The target is a translation elongation factor-like protein from a Candidatus Acetothermia bacterium, possibly one domain of it. Elongation factors help ribosomes build proteins.

Target sequence: MAHSEIEIGRVTDFFQRICVAAVKIHAGQALKVGDRICIRGPHTYIEQTVESLEVEHKAVTEVGGGSEVGLLVTLPQAEEEWPANIPRNGNTVHRIQEE

The site combines a nonpolar patch (Phe15, Ile18, Cys19) with charged residues (Asp13, Arg17, Glu54) and a loop running from Leu75 to Gln77, near Trp82. The binder is a nanobody, numbered sequentially along its chain.

Starting nanobody: DVQLVESGGGLVQAGGSLRVSCAASGRTSSILVMGWFRQAPGKEREFVAAILAKQDRTYYADSVKGRFTISRDSAKNTVYLQMNSLKPEDTAVYYCAALTRYTRSPDFDESEFNYWGQGTQVTVSS

In silico complex, binder last:
């Protein structure tokens, strides 16, 4: 299965109760609603479609480089134990292109 | 700004059920969490339940777990609280609240919620 990834940003914070990751977008990169992404770190792999992006608490459909964006992260509902697989500061965010 | 309007309160016998609703209007796209708090006479307002605005992740106070269910209809910007197996100690004014700011709080504390409805009375008779 052909699959390419482009690192487009880095997680700077995660707001757990509201499931929002703060992501700094790399210069020259962009992210938009509908993109397929993954979040990668030593203990983290989350793959999802971008459903919601916010800049300064306002919904946006696209964000460009140099910006910090609030990314809605889809986590399991299981409340008894928080999953270890959550975004963490320093995790990298990648756009996925499947062929 | 966000406006919240509760409805559906009333008088119900113990063991009964009631559903309260909260309609949000205004700048609803800024809402991150909607929730319910309640205040009984002579007591502090306490958290009841919350739901994220854009995904089906829910939170409940221990006192209502298994009896109350929070849900939303995103097309109508409306949140519901289904209250089953009601007890006299559930008697309170129920307030709808919305959170529009990012927070690191480990709990949904009332100080985190920036918008409040006027409240709807729920009275459970023995």
């Amino acid at each position: 299965m052909a699959h390419s990834e482009i690192e487009i940003g880095r997680v700077t914070d995660f707001f757990q109760r509201i499931c929002v990751a703060a992501v700094k977008i790399h210069a020259g990169q962009a992210l938009k609603v509908g993109d397929r992404i993954c979040i990668r770190g030593p203990h983290t792999y989350i793959e999802q479609t971008v459903e919601s992006l916010e800049v300064e608490h306002k919904a946006v459909t696209e964000v460009g480089g140099g910006s910090e964006v609030g990314l809605l992260v889809t986590l399991p509902q299981a409340e008894e134990e928080w999953p270890a697989n959550i975004p963490r500061n320093g995790n990298t965010v990648h756009r996925i292109q499947e062929e | 700004d966000v406006q919240l309007v509760e409805s559906g309160g009333g008088l119900v016998q113990a063991g009964g059920s009631l559903r309260v609703s909260c309609a949000a209007s205004g700048r609803t796209s800024s809402i991150l969490v909607m929730g319910w708090f309640r205040q009984a006479p002579g007591k502090e307002r306490e958290f009841v339940a919350a739901i994220l605005a854009k995904q089906d992740r829910t939170y409940y106070a221990d006192s209502v777990k298994g009896r109350f269910t929070i849900s939303r209809d995103s097309a109508k910007n409306t949140v519901y609280l289904q209250m089953n197996s009601l007890k006299p100690e559930d008697t309170a004014v129920y307030y709808c609240a919305a959170l529009t700011r990012y927070t690191r709080s480990p709990d949904f504390d009332e100080s985190e919620f920036n918008y409040w409805g006027q409240g709807t009375q729920v009275t459970v008779s023995s």

Its second and third binding loops, CDR2 and CDR3, supplied the modelled contacts. Everything here is computational: the structures are predicted, and each verdict comes from a model's score of the interface, not from a laboratory test. Each mutant was compared with the current lead, the best design so far.

### Arg57Ile

Binder Arg57, in CDR2, packed on target Cys19, Gln77 and Trp82, and its side chain hydrogen-bonded to the backbone of Leu75 and Pro76. The mutation to Ile brought a large predicted loss, so the starting design remained the current lead. The model could not place Ile57 with confidence. A likely reason is that Ile has neither the charge nor the hydrogen-bonding groups of Arg.

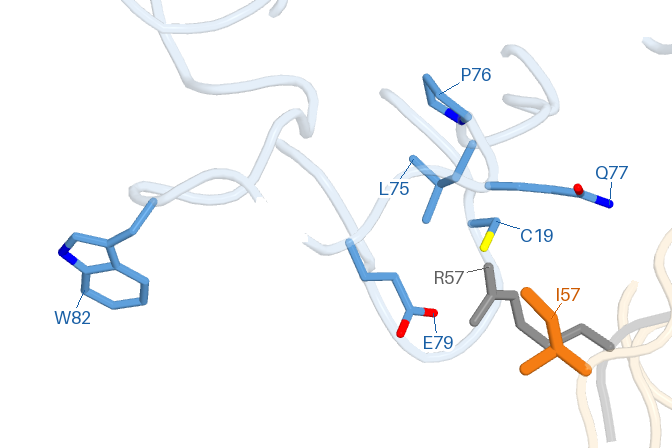
Arg57Ile close-up, with the old side chain in gray, the new one in orange and target residues, including Pro76, Gln77 and Trp82, in blue. Each close-up shows one of several predicted models, with close polar atoms joined by dashes; the description keeps to bonds found in a majority of the models.

### Arg104His

Arg104, in CDR3, formed a salt bridge with target Asp13 and packed on Phe15. The His mutant was a better predicted binder and became the current lead. His104 hydrogen-bonded to Asp13 and still packed on Phe15. His probably suits this spot because it is both polar and aromatic, matching an acid beside a Phe.

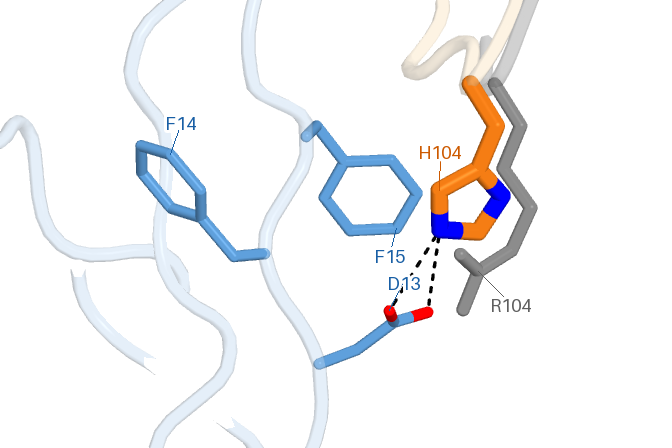
Arg104His close-up, with target residues Asp13, Phe14 and Phe15.

### Arg57Leu/Tyr102Lys/Phe108Asp

Arg57 held the Pro76 backbone and packed on Gln77 and Trp82. In CDR3, Tyr102 packed on target Phe15, Ile18, Val20, His57 and Gly70 and hydrogen-bonded to Glu54, while Phe108 packed on Arg17. The calculation strongly disfavored this triple mutant, and the lead stood. No new contacts could be read reliably. Leu57 could not replace Arg's hydrogen bond, which may have contributed, but the three effects cannot be separated.

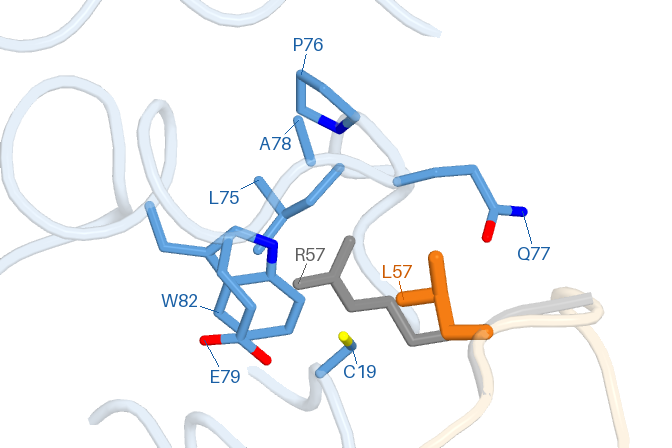
Arg57Leu laid onto the earlier design's pose, with target residues including Pro76, Gln77 and Trp82.

### Arg101Leu/Tyr102Trp/Phe108Gln

All three positions lie in CDR3. Arg101 made only slight contact with target Ile18; Tyr102 and Phe108 had the roles just described. This mutant was a far poorer predicted binder and was not carried forward. Its interface was too uncertain to interpret. Trp is aromatic like Tyr but bulkier and lacks the hydroxyl, a possible factor among three mutations.

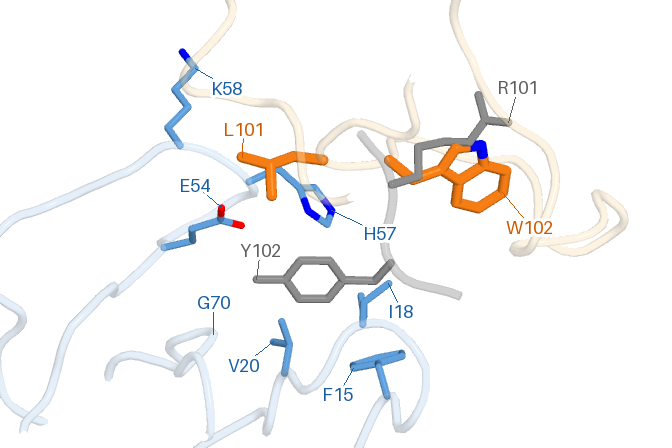
Arg101Leu and Tyr102Trp laid onto the earlier design's pose, with target residues including Phe15, Ile18 and Glu54.

### Thr103Asp/Pro106Thr

In CDR3, Thr103 lightly touched target Phe15 and Ile18, and the backbone of Pro106 hydrogen-bonded to Arg17. The pair gave a large predicted loss, leaving the lead in place. Neither new residue was placed with confidence. Asp103 would bring a negative charge close to two nonpolar residues, a plausible penalty, though Pro106Thr may share the blame.

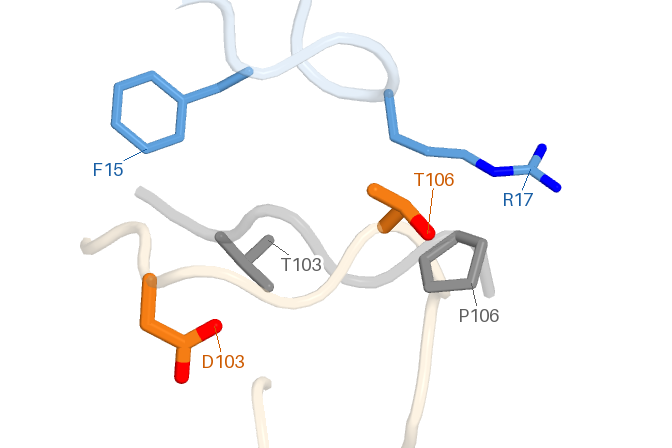
Thr103Asp and Pro106Thr laid onto the earlier design's pose, with target residues Phe15 and Arg17.

### Asp56Gly/His104Lys

Asp56, in CDR2, grazed target Gln77; His104 hydrogen-bonded to Asp13 and packed on Phe15. The calculation disfavored this mutant, and the lead was kept. Gly56 still grazed Gln77, while Lys104 formed a salt bridge with Asp13 and packed on Asp13 and Phe15. The contacts therefore do not explain the loss; Lys's lack of an aromatic ring is one possibility.

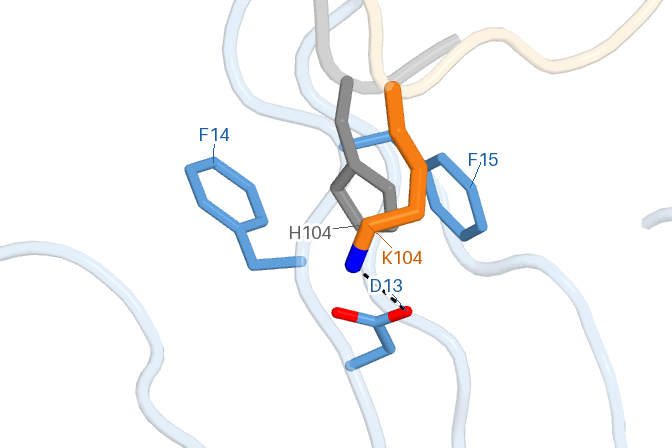
His104Lys close-up, with target residues Asp13, Phe14 and Phe15.

### Thr58Ser/Tyr59Met/Pro106Ala

In CDR2, Thr58 made slight contact with target Gln77, and Tyr59 packed on Arg17 while its side chain hydrogen-bonded to that residue's backbone. Pro106 held Arg17 through its own backbone. The result was a large predicted loss, and the lead did not change. The new contacts could not be resolved. Met lacks the hydroxyl of Tyr, so losing that hydrogen bond may have mattered, but the mutations were not tested separately.

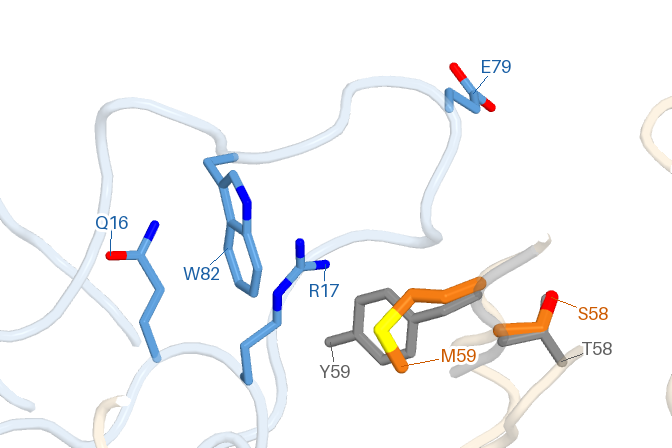
Thr58Ser and Tyr59Met close-up, with target residues Gln16, Arg17, Glu79 and Trp82.

### Leu52Pro

Leu52, in CDR2, packed on target Ile18 and Cys19. Changing it to Pro made a far poorer predicted binder, so the lead stayed as it was. Pro52 had no dependable placement. Pro is nonpolar too, so the likelier problem is its rigid ring, which restricts the backbone.

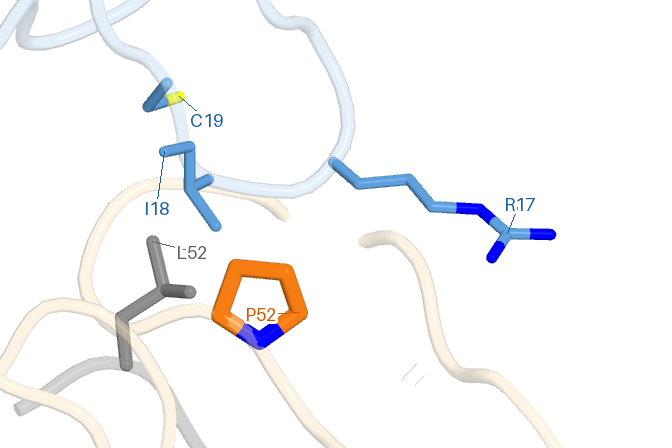
Leu52Pro close-up, with target residues Arg17, Ile18 and Cys19.

### Gln55Ala/Asp107Thr

The side chain of Gln55, in CDR2, hydrogen-bonded to the backbone of target Val73, and Asp107, in CDR3, lightly touched Arg17. This mutant was favored by the calculation and became the current lead. Ala55 made no lasting contact, and Thr107 touched Arg17 as lightly as Asp had. The contacts do not account for the gain, nor show which mutation produced it.

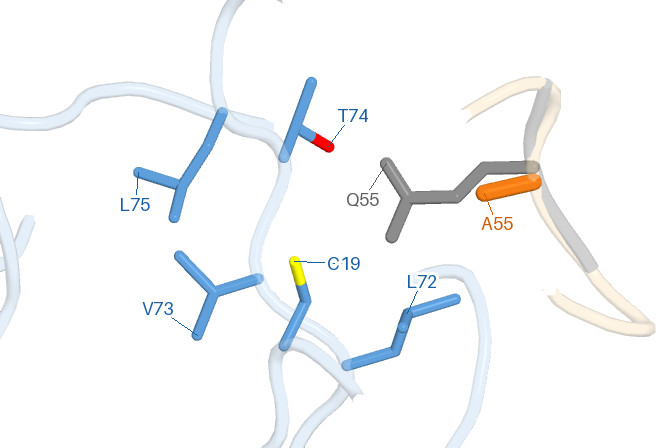
Gln55Ala close-up, with target residues including Cys19, Leu72 and Val73.

### Arg57Tyr/Thr103Ser/Pro106Leu

Arg57 hydrogen-bonded to the Pro76 backbone and packed on target Gln77. Thr103 grazed Phe15 and Ile18, and the backbone of Pro106 bonded to Arg17. Together the mutations gave a predicted loss, and the lead was retained. Tyr57 packed on Cys19 instead, Ser103 grazed Phe15 and Arg17, and Leu106 packed on Gln16. The missing bond to Pro76 is a likely cost, though this mutant alone cannot prove it.

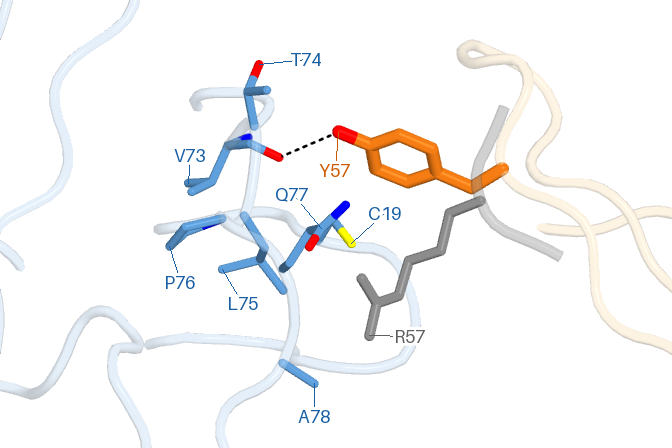
Arg57Tyr close-up, with target residues including Cys19, Pro76 and Gln77.

### Tyr102Phe/Thr103Val

Tyr102 packed on target Phe15, Ile18, Val20 and His57 and hydrogen-bonded to Glu54; Thr103 grazed Phe15 and Ile18. The double mutant was strongly disfavored by the calculation, so it was set aside. Phe102 kept much of the packing but lost the hydrogen bond, and Val103 packed on Ile18. Since Phe differs from Tyr only by the hydroxyl, that lost bond is a reasonable suspect, with Thr103Val still a possible contributor.

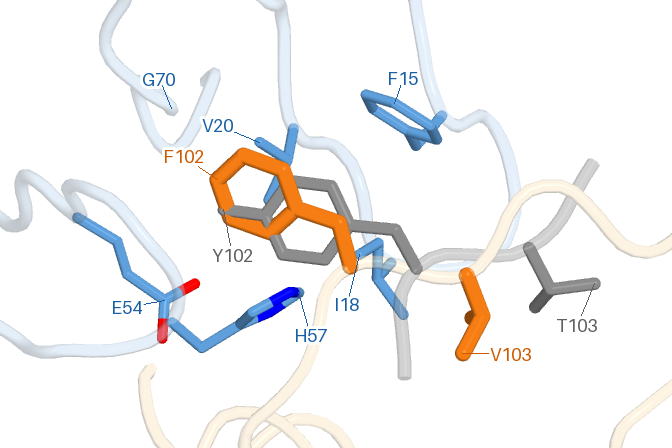
Tyr102Phe and Thr103Val close-up, with target residues including Phe15, Ile18 and Glu54.

### His104Asn/Pro106Asp

His104 hydrogen-bonded to target Asp13 and packed on it and Phe15, while the backbone of Pro106 bonded to Arg17. This pair brought a large predicted loss, and the lead was unchanged. Asn104 packed only on Phe15, and Asp106 merely grazed Arg17. Two polar contacts had gone, which probably hurt, but their shares are unknown.

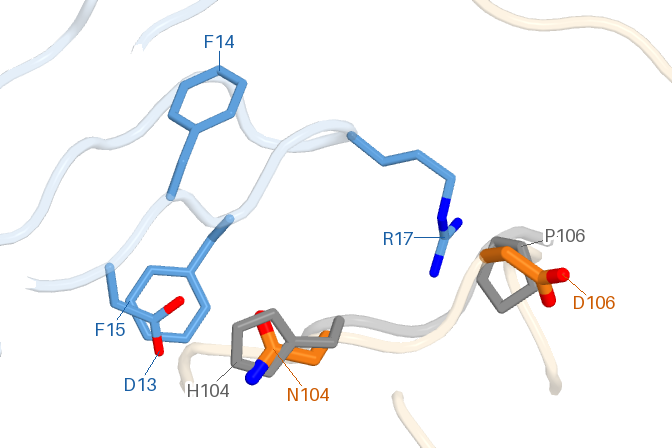
His104Asn and Pro106Asp close-up, with target residues Asp13, Phe14, Phe15 and Arg17.

### Arg57Tyr

Here Arg57, with its Pro76 backbone bond and Gln77 packing, was changed alone. The mutant was a far poorer predicted binder, and the lead held. Tyr57 could not be placed with confidence. Tyr lacks Arg's positive charge and reach, a likely reason. Because this single mutation did worse than the earlier triple, it probably accounted for that mutant's loss.

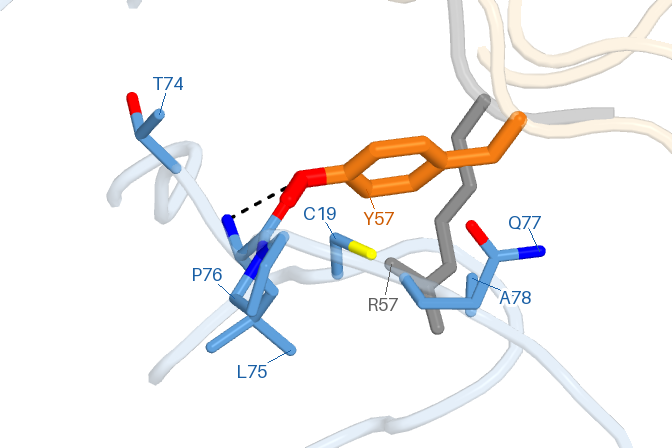
Arg57Tyr close-up, with target residues including Cys19, Pro76 and Gln77.

### Leu52Ile/Arg57Tyr/Tyr102Arg

Leu52 packed on target Ile18 and Cys19, Arg57 held Pro76, and Tyr102 joined the Phe15 and Ile18 patch to Glu54. The outcome was a large predicted loss, with no change of lead. None of the three new residues had a trustworthy position. Arg57Tyr had already been harmful alone, so the other two mutations cannot be judged here.

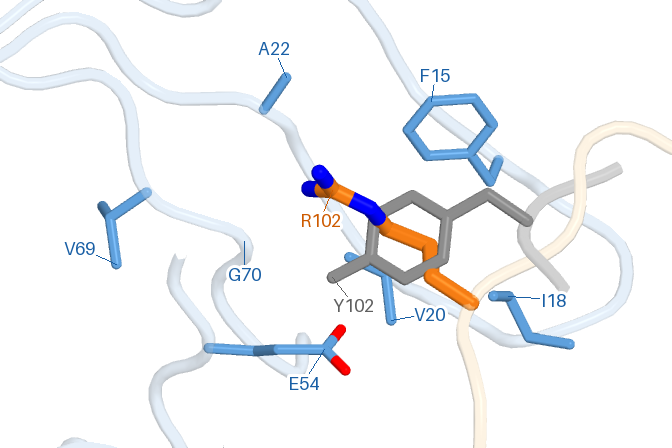
Tyr102Arg close-up, with target residues including Phe15, Ile18 and Glu54.

### Leu52Ala/Thr103Ser/Pro106Leu

Leu52 packed on target Ile18 and Cys19, Thr103 grazed Phe15 and Ile18, and the backbone of Pro106 bonded to Arg17. This mutant brought a predicted gain and became the current lead. Ala52 kept Ile18 but not Cys19, Ser103 grazed Phe15 and Arg17, and Leu106 packed on Gln16. Binder Leu32, in CDR1, now packed on Ile18 and His57. That added nonpolar contact may have helped, but no single mutation can be credited.

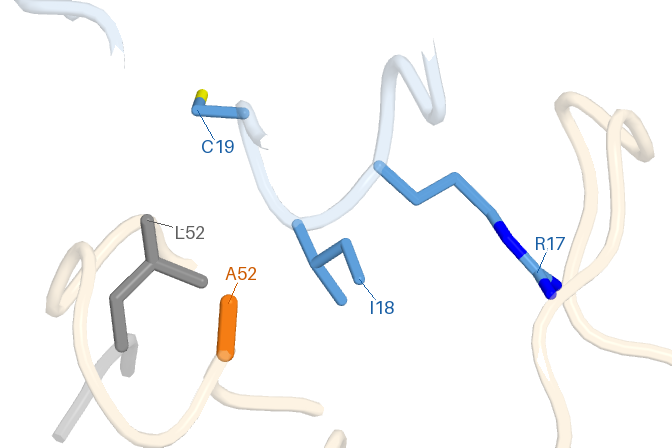
Leu52Ala close-up, with target residues Arg17, Ile18 and Cys19.

### Ser29Glu/Arg57Phe/Glu112Leu

Ser29, in CDR1, grazed target His57. Arg57 bonded to the Pro76 backbone and packed on Gln77 and Trp82, and Glu112, in CDR3, formed a salt bridge with Arg17. The calculation strongly disfavored the mutant, so the lead survived. Its contacts could not be assigned. Leu112 cannot form a salt bridge and Phe57 cannot replace Arg's hydrogen bond; either loss may have contributed.

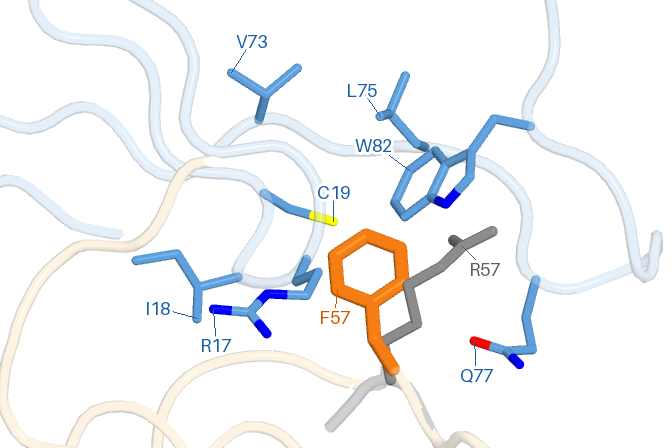
Arg57Phe laid onto the earlier design's pose, with target residues including Cys19, Gln77 and Trp82.

### The final design

The best design overall was the Leu52Ala/Thr103Ser/Pro106Leu mutant, which also carried Arg104His and Gln55Ala/Asp107Thr. It was a far better predicted binder than the start.

Final nanobody: DVQLVESGGGLVQAGGSLRVSCAASGRTSSILVMGWFRQAPGKEREFVAAIAAKADRTYYADSVKGRFTISRDSAKNTVYLQMNSLKPEDTAVYYCAALTRYSHSLTFDESEFNYWGQGTQVTVSS

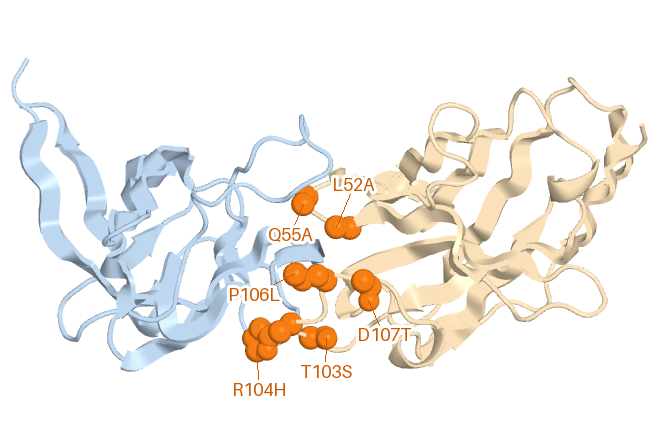
The whole final complex, with the target in pale blue, the binder in pale orange and the side chains that differ from the start as orange spheres.

### What this target wants from a binder

The predictions favor keeping Arg at binder position 57, where it reaches the Pro76 backbone, Gln77 and Trp82. Ile and Tyr each failed alone, and Leu and Phe failed in combinations. Position 102 favors Tyr, which pairs an aromatic ring for Phe15 and Ile18 with a hydroxyl; Lys, Trp, Phe and Arg all appeared in losing mutants, though never alone.

Position 104, facing Asp13 and Phe15, favors a polar aromatic side chain: His improved on Arg by itself, while Lys and Asn came out worse in pairs. At position 52, Pro is best avoided, whereas small, nonpolar Ala was tolerated within a winning combination.

Around target Arg17, the predictions give tentative support to Tyr59, Phe108 and the acid Glu112, whose replacements were tested only in groups. Leu106 and Ser103 belonged to a winning set, while Asp at either position appeared only in losing ones. Finally, Gln55Ala/Asp107Thr warns against counting contacts: the predicted interface improved even as a hydrogen bond disappeared.